# Nanobody mutations at the surface of a ribonuclease P protein

The target is the ribonuclease P protein component from a Peptococcaceae bacterium.

Target sequence: MGCFNILKKRRDFRKTYAGGKVVADGHLVIYYKANNLGISRFGFSVSKKVGCAVKRNKVRRILKEICRKNQEKFLNGRDYVIVSRPGIVGKSYQKVSEILLSNLRRLG

Starting nanobody, numbered sequentially like the target: QVQLVESGGRLVQTGGSLRLSCAASGDIDNILFVGWFRQAPGKEREFVAAIHWLVDITYYADSVAGRFTISRDNAKNTVALQMNSLKPEDTAIYYCAARLLTSRPGEYDYWGQGTQVTVSS

This is the structural model for those sequences.
Amino acid sequence: MGCFNILKKRRDFRKTYAGGKVVADGHLVIYYKANNLGISRFGFSVSKKVGCAVKRNKVRRILKEICRKNQEKFLNGRDYVIVSRPGIVGKSYQKVSEILLSNLRRLG
Amino acid sequence: QVQLVESGGRLVQTGGSLRLSCAASGDIDNILFVGWFRQAPGKEREFVAAIHWLVDITYYADSVAGRFTISRDNAKNTVALQMNSLKPEDTAIYYCAARLLTSRPGEYDYWGQGTQVTVSS
């Protein structure tokens, strides 16, 4: 298990949004796109409809930790951008984990 | 099903400005992107600009970068294209299009009827 790698550059987010495959439900949209790096990188965006900056940052931190702890469940060699929808607000860490992990079964 | 209706196309002079609007209805919660495309007589349809439905991300063709601005009105489910410093080369039918959750990467599956923009010398 390698280090947990964060997608940081706006250009890489933009490429993933534009050309990535999508898995989604009422809570999350997961974009993913093959990279040539031999590692996976994770980016997080939260819709402004989720709420104020404090709420958005809390959601971002929860998603980041779930991904960090469950890296082996993701396809390797991909850039991921996980976008939160308003339906995620108020859910516990455990519930958000269940939502996110259930979406991973549909990755291809 | 998503429906898209464009408005705002008209005749303007070179150097002028024009604002197009695209109203989205139907299954709008499934939209990922709304884009503008254009088709001049005798040419293939080309990408102009796109905006993400949920986050503040925009894309522009090189030919319009710095002159056109795409924006979204969350309350009215509309997307606008502000076109400044218009040139005769911008003359075309402008189409609003949507990429949905079910669309293939980079593909826009739902299209409006188009609105004519004519830029005179």

Every structure and outcome here is a computed prediction, and no binding was measured.

## D29→S/L32→F

The D29→S/L32→F variant is predicted to perform far worse than the starting design, which remains the baseline. In the original CDR1, D29 makes a backbone hydrogen bond to target R85, and L32 rests against target V22, V29 and Y31. The variant cannot be placed reliably. Phenylalanine may be too bulky for that strand surface, but the loss of aspartate could also be responsible.

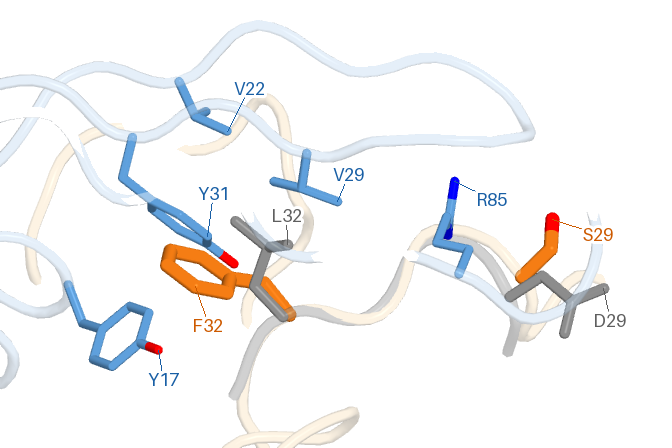
D29→S/L32→F near target V22, V29, Y31 and R85, with old side chains in gray, new ones in orange and target residues in blue. Throughout, dashed lines are the polar contacts of just the one model drawn; the discussion ignores those that don't recur across predictions.

## I57→F

With I57→F, the binder is expected to hold the target about as firmly as before, and the baseline stays. In CDR2, I57 lies against R14 and Y17 of a target helix. Phenylalanine keeps those partners and also reaches R10 and F13. An aromatic ring suits such neighbors, yet the wider contact brings no clear gain here.

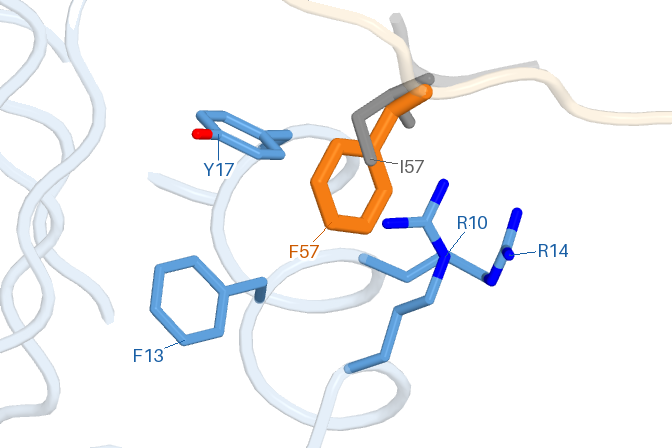
I57→F beside target R10, F13, R14 and Y17.

## D56→L/I57→V

D56→L/I57→V weakens predicted affinity and is dropped. Leucine cannot form the salt bridge that D56 makes with target K48, and it finds no lasting partner. The shorter valine keeps target R14 but loses Y17. Binder R72 also comes near the like-charged target K49. Any of these changes could contribute.

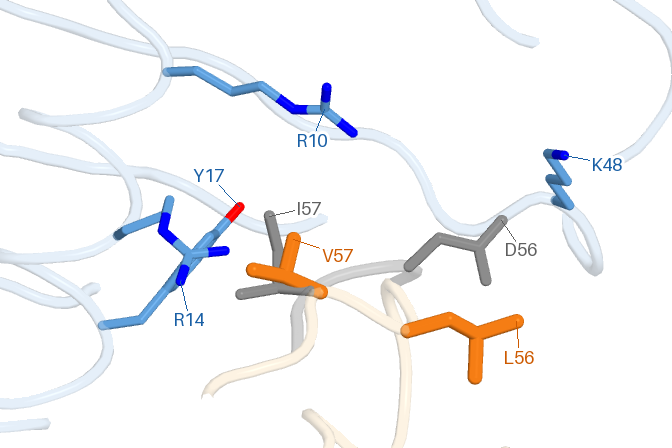
D56→L/I57→V with target R10, R14, Y17 and K48.

## L32→V/I57→F

Computed binding strength for L32→V/I57→F is higher than for the baseline, so both mutations carry forward. F57 again spans target R10, F13, R14 and Y17, while V32 gives up most of leucine's contacts and only grazes target Y31.

CDR2 adjusts as well. Binder L54 gains a backbone hydrogen bond to target S47, V55 moves from target Y17 to S45, and D56 settles against target K48, while binder T58 and Y59 lose hydrogen bonds to target R14. Since F57 alone was neutral, V32 makes a difference in its company, perhaps by letting the binder seat differently.

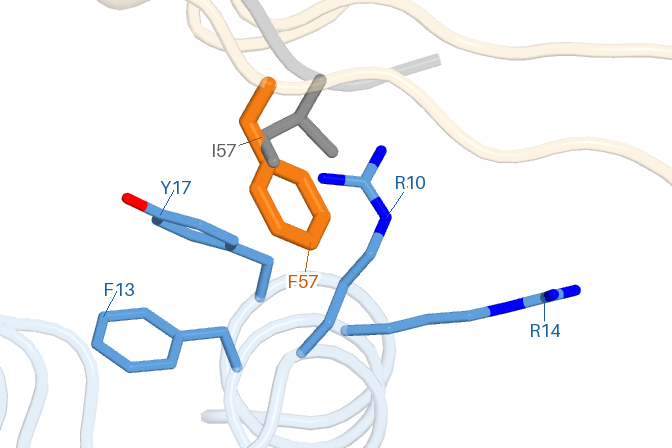
The I57→F mutation of this variant, with target R10, F13, R14 and Y17.

## F57→G

With F57→G applied, predicted binding is greatly reduced, and F57 stays. Glycine removes the ring that covered target R10, F13, R14 and Y17, and no dependable complex emerges. The lost packing is a likely cause, possibly along with a more flexible CDR2.

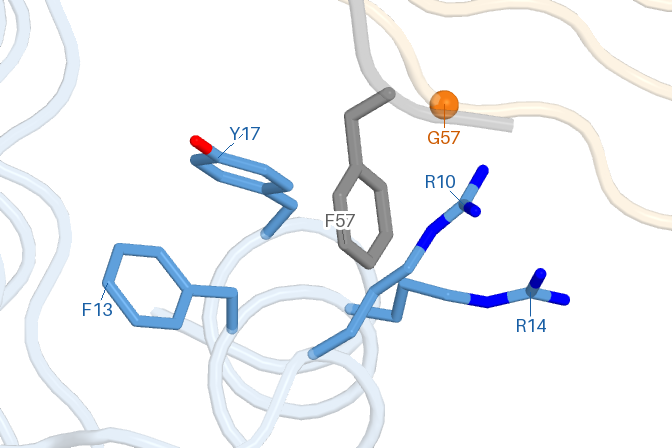
F57→G beside target R10, F13, R14 and Y17.

## T58→D

The T58→D form is modelled to perform better against the target and becomes the baseline. By now, T58 in CDR2 hydrogen-bonds to target R10 through both backbone and side chain. Aspartate keeps the backbone bond and adds a salt bridge, so pairing opposite charges probably explains the gain. Binder F33 also picks up target Y31 and V55 picks up target S47, while framework N74 leaves target K49.

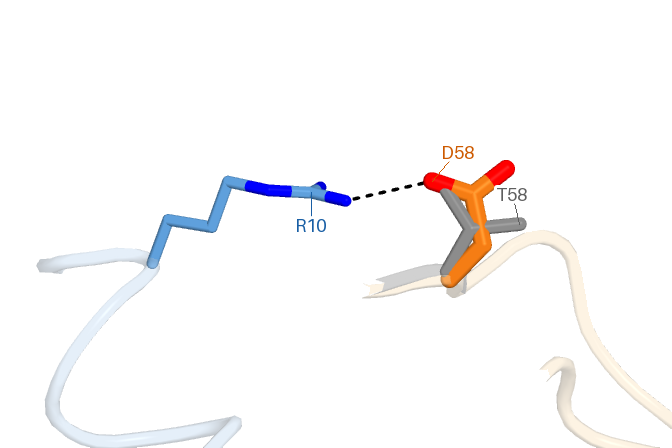
T58→D next to target R10.

## F57→W/R99→Y

Carrying F57→W/R99→Y, the binder is predicted to hold the target far less firmly, and neither mutation is kept. Tryptophan enlarges the ring against the target helix. In CDR3, tyrosine replaces an arginine that hydrogen-bonds to the backbone of target Y17 and G20. The binder's position becomes too uncertain to read new contacts, and this pairing cannot separate the two effects.

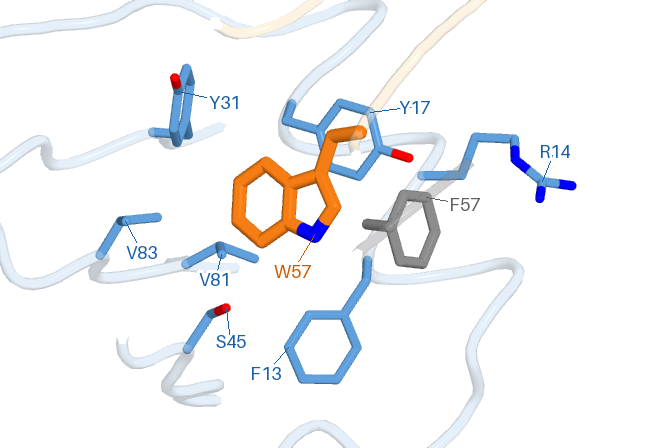
The F57→W mutation of this variant, with target F13, R14, Y17, Y31 and V83.

## F33→Y

F33→Y sharply weakens computed affinity and is discarded. F33 in CDR1 nestles against target Y17 and Y31, and tyrosine adds only a hydroxyl, yet the prediction no longer settles on a trustworthy arrangement. There may be no room for that group, or no partner to repay its removal from water.

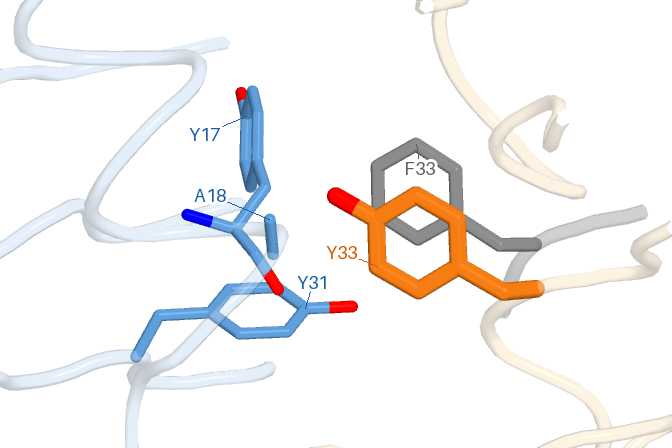
F33→Y among target Y17, A18 and Y31.

## P105→T

Predicted binding strength for P105→T is about level with the baseline, so proline stays. P105 in CDR3 lies over target G20 and K21, whereas threonine covers G19 and G20. The binder loses its V55 contact with target S47, its L101 contact with target A24 and the backbone hydrogen bond from G106 to target A18. The contacts do not explain why these losses cost so little.

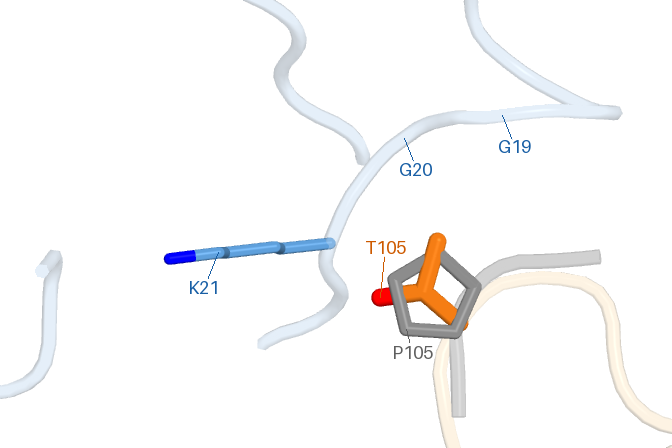
P105→T along target G19, G20 and K21.

## L101→P

With L101→P applied, binding is expected to be enhanced, and this variant becomes the baseline. L101 in CDR3 touches A24 and V29 on the target's strands, and proline shifts to V22 and A24. Binder V32 now reaches target V29, and L54 meets target R85. The compact ring may fit this nonpolar patch while leaving room for CDR1, and it may also stiffen CDR3.

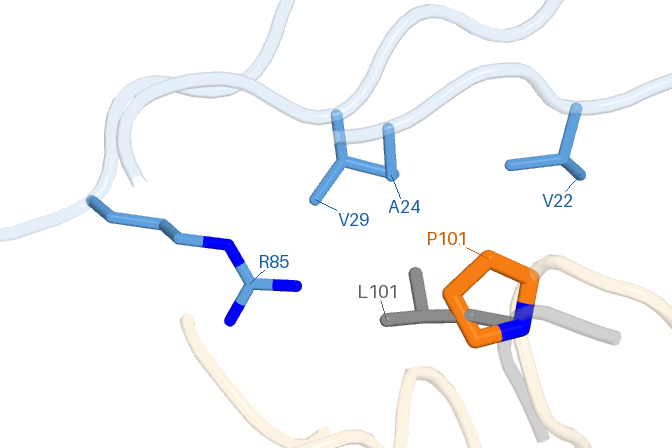
L101→P with target V22, A24, V29 and R85.

## V34→I/H52→N

The V34→I/H52→N form performs far worse than the baseline in the prediction and is set aside. Binder position 34, in CDR1, has no persistent target contact with either residue. In CDR2, asparagine preserves H52's hydrogen bond to target Y31 but loses the ring's packing against Y17 and V83.

Binder V55 takes up those two partners, V32 trades target V29 for Y31, F33 leaves target Y31, and L54 loses its bond to target S47. The missing histidine ring is a plausible cause, though an indirect effect of I34 cannot be excluded.

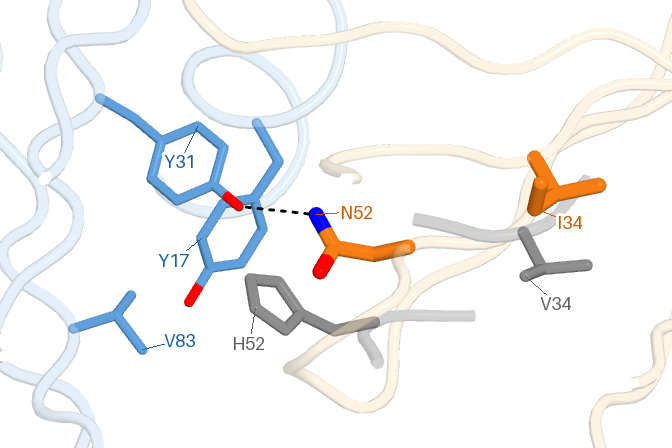
V34→I/H52→N with target Y17, Y31 and V83.

## R99→S

With R99→S, the modelled binder holds the target far less firmly, so arginine is retained. R99 hydrogen-bonds to the backbone of target Y17 and G20, at the end of the helix, where exposed carbonyls typically welcome a positively charged donor. Serine makes no stable contact, presumably because it is too short to reach them.

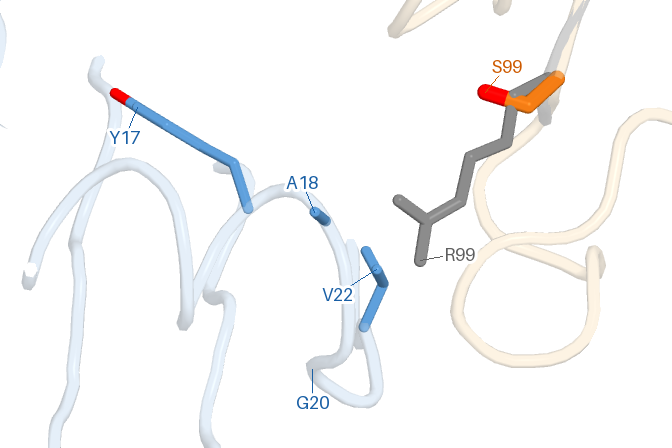
R99→S near target Y17, A18, G20 and V22.

## V55→T

V55→T leaves predicted affinity about as it is, and the baseline keeps valine. V55 in CDR2 sits against target S45, V46 and S47. Threonine, similar in shape but more polar, only brushes these and target K48 and V83. Binder L54 swaps its hydrogen bond to target S47 for one to the K48 backbone, and leans on S47 instead of R85. These exchanges may roughly cancel.

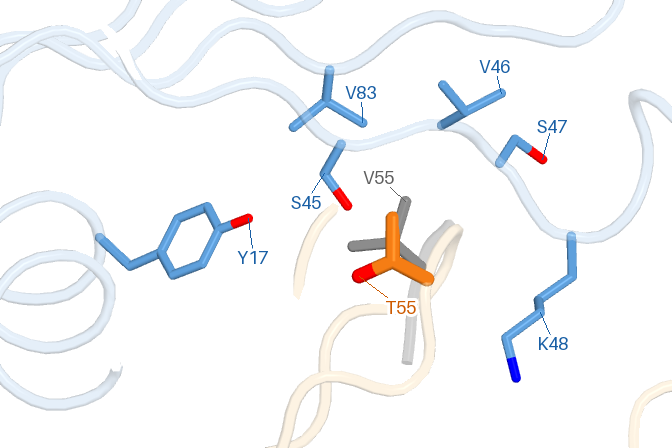
V55→T beside target S45, V46, S47, K48 and V83.

## D56→E/R99→L

Computed binding strength for D56→E/R99→L is far lower than for the baseline, and the pair is dropped. Glutamate keeps both the packing and the salt bridge with target K48. Leucine's side chain cannot donate hydrogen bonds, and it loses hold of target Y17 and G20. Binder V32, V55 and P105 also lose target V29, V46 and K21, respectively. Given the serine result, losing R99 is the likelier cause, although E56 is not tested alone.

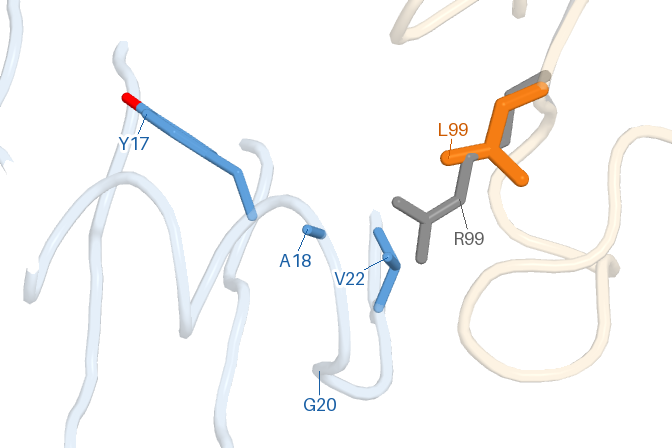
The R99→L mutation of this variant, with target Y17, A18, G20 and V22.

## F57→A

With F57→A applied, modelled binding is strongly reduced, and the baseline is unchanged. Alanine retains only target Y17, abandoning R10, F13 and R14. Binder V55 gains target Y17 and V83, and D58 bonds through its backbone to target R14, but F33 loses target Y31 and L54 loses target S47 and R85. As with glycine, a small residue seems unable to support CDR2 against the helix.

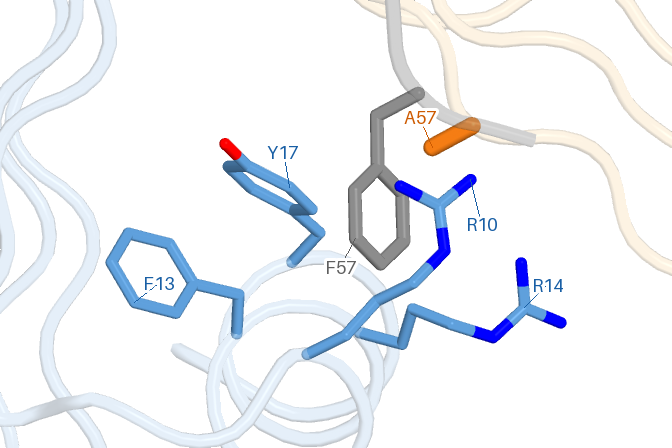
F57→A facing target R10, F13, R14 and Y17.

## L54→G/F57→I

The L54→G/F57→I form is predicted to perform far worse and is not carried forward. Glycine removes the CDR2 side chain lying against target V83 and R85, while isoleucine restores the starting residue, which had covered less of the helix. No credible binding arrangement results. Both mutations take away nonpolar surface, but their separate costs are unknown.

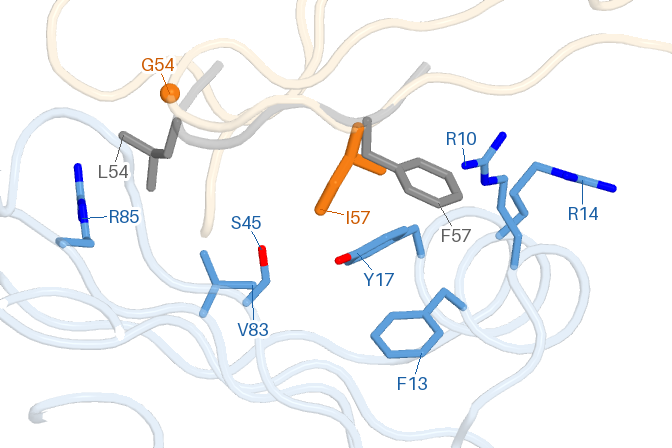
L54→G/F57→I with target R10, F13, R14, Y17, V83 and R85.

## F57→W

With F57→W alone, the binder is expected to hold the target far less firmly, so phenylalanine stays. Tryptophan keeps target Y17 but leaves R10, F13 and R14 for the strand residues S45, V81 and V83. Binder H52 loses target Y17 and V55 loses target S45 and V46, although Y59 gains target Y17. The larger ring appears to displace its neighbors, which suggests an upper limit on size here.

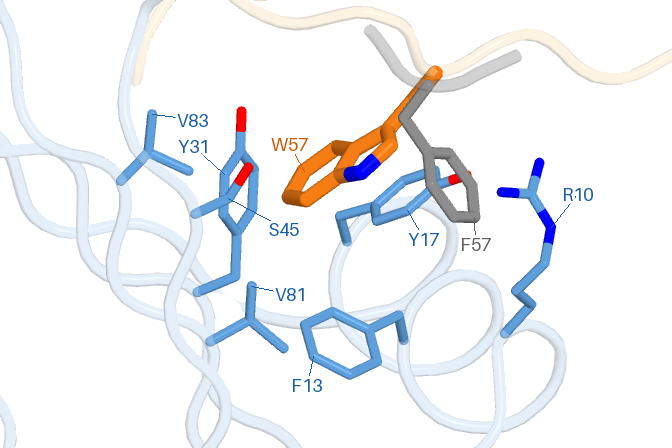
F57→W among target R10, F13, Y17, S45, V81 and V83.

## Y59→V

Y59→V greatly weakens predicted affinity and is not adopted. Y59 in CDR2 lies across target R14 and A18, and with valine the binder has no well-defined placement. A short, branched side chain probably cannot cover this stretch of helix as the aromatic ring does.

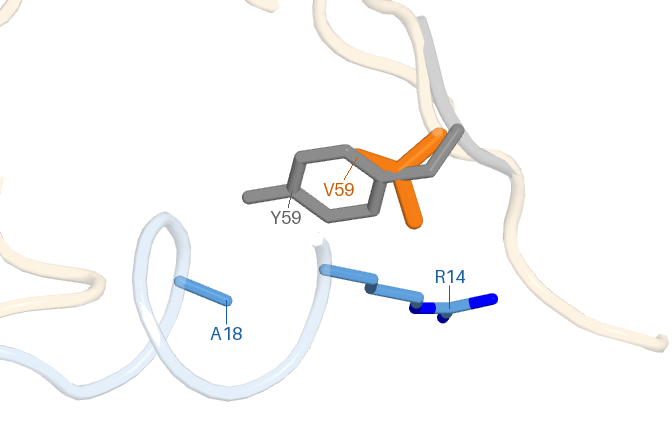
Y59→V laid onto the baseline's pose, beside target R14 and A18.

## The resulting design and what the target favors

The best design combines L32→V/I57→F/T58→D/L101→P. It is predicted to bind far better than the starting nanobody, and its interface is modelled with confidence.

Final sequence: QVQLVESGGRLVQTGGSLRLSCAASGDIDNIVFVGWFRQAPGKEREFVAAIHWLVDFDYYADSVAGRFTISRDNAKNTVALQMNSLKPEDTAIYYCAARLPTSRPGEYDYWGQGTQVTVSS

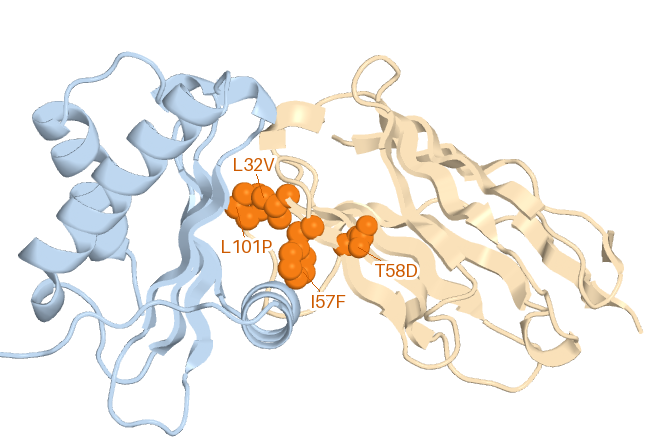
The whole final complex, with the target in pale blue, the binder in pale orange and the side chains that differ from the start as orange spheres.

The predictions favor well-fitted aromatic residues along the target helix from R10 to A18. Binder F57 covers R10, F13, R14 and Y17, Y59 covers R14 and A18, and F33 bridges Y17 and the strand residue Y31. Binder H52 also joins target Y17, Y31 and V83, though its replacement is tested only in a pair.

Around these rings, the predictions favor an acidic binder residue at 58 for target R10, and arginine at 99 for the backbone of target Y17 and G20. An acid at binder 56 pairs with target K48, with less direct evidence of its value. On the target's strands, compact nonpolar residues do well: binder P101 against V22 and A24, and V32, in combination with F57, against V29. Binder L54 covers target V83 and R85, while positions 55 and 105 each tolerate threonine.

The predictions argue against glycine, alanine or tryptophan at binder position 57, an added hydroxyl at 33, valine at 59 and giving up arginine at 99.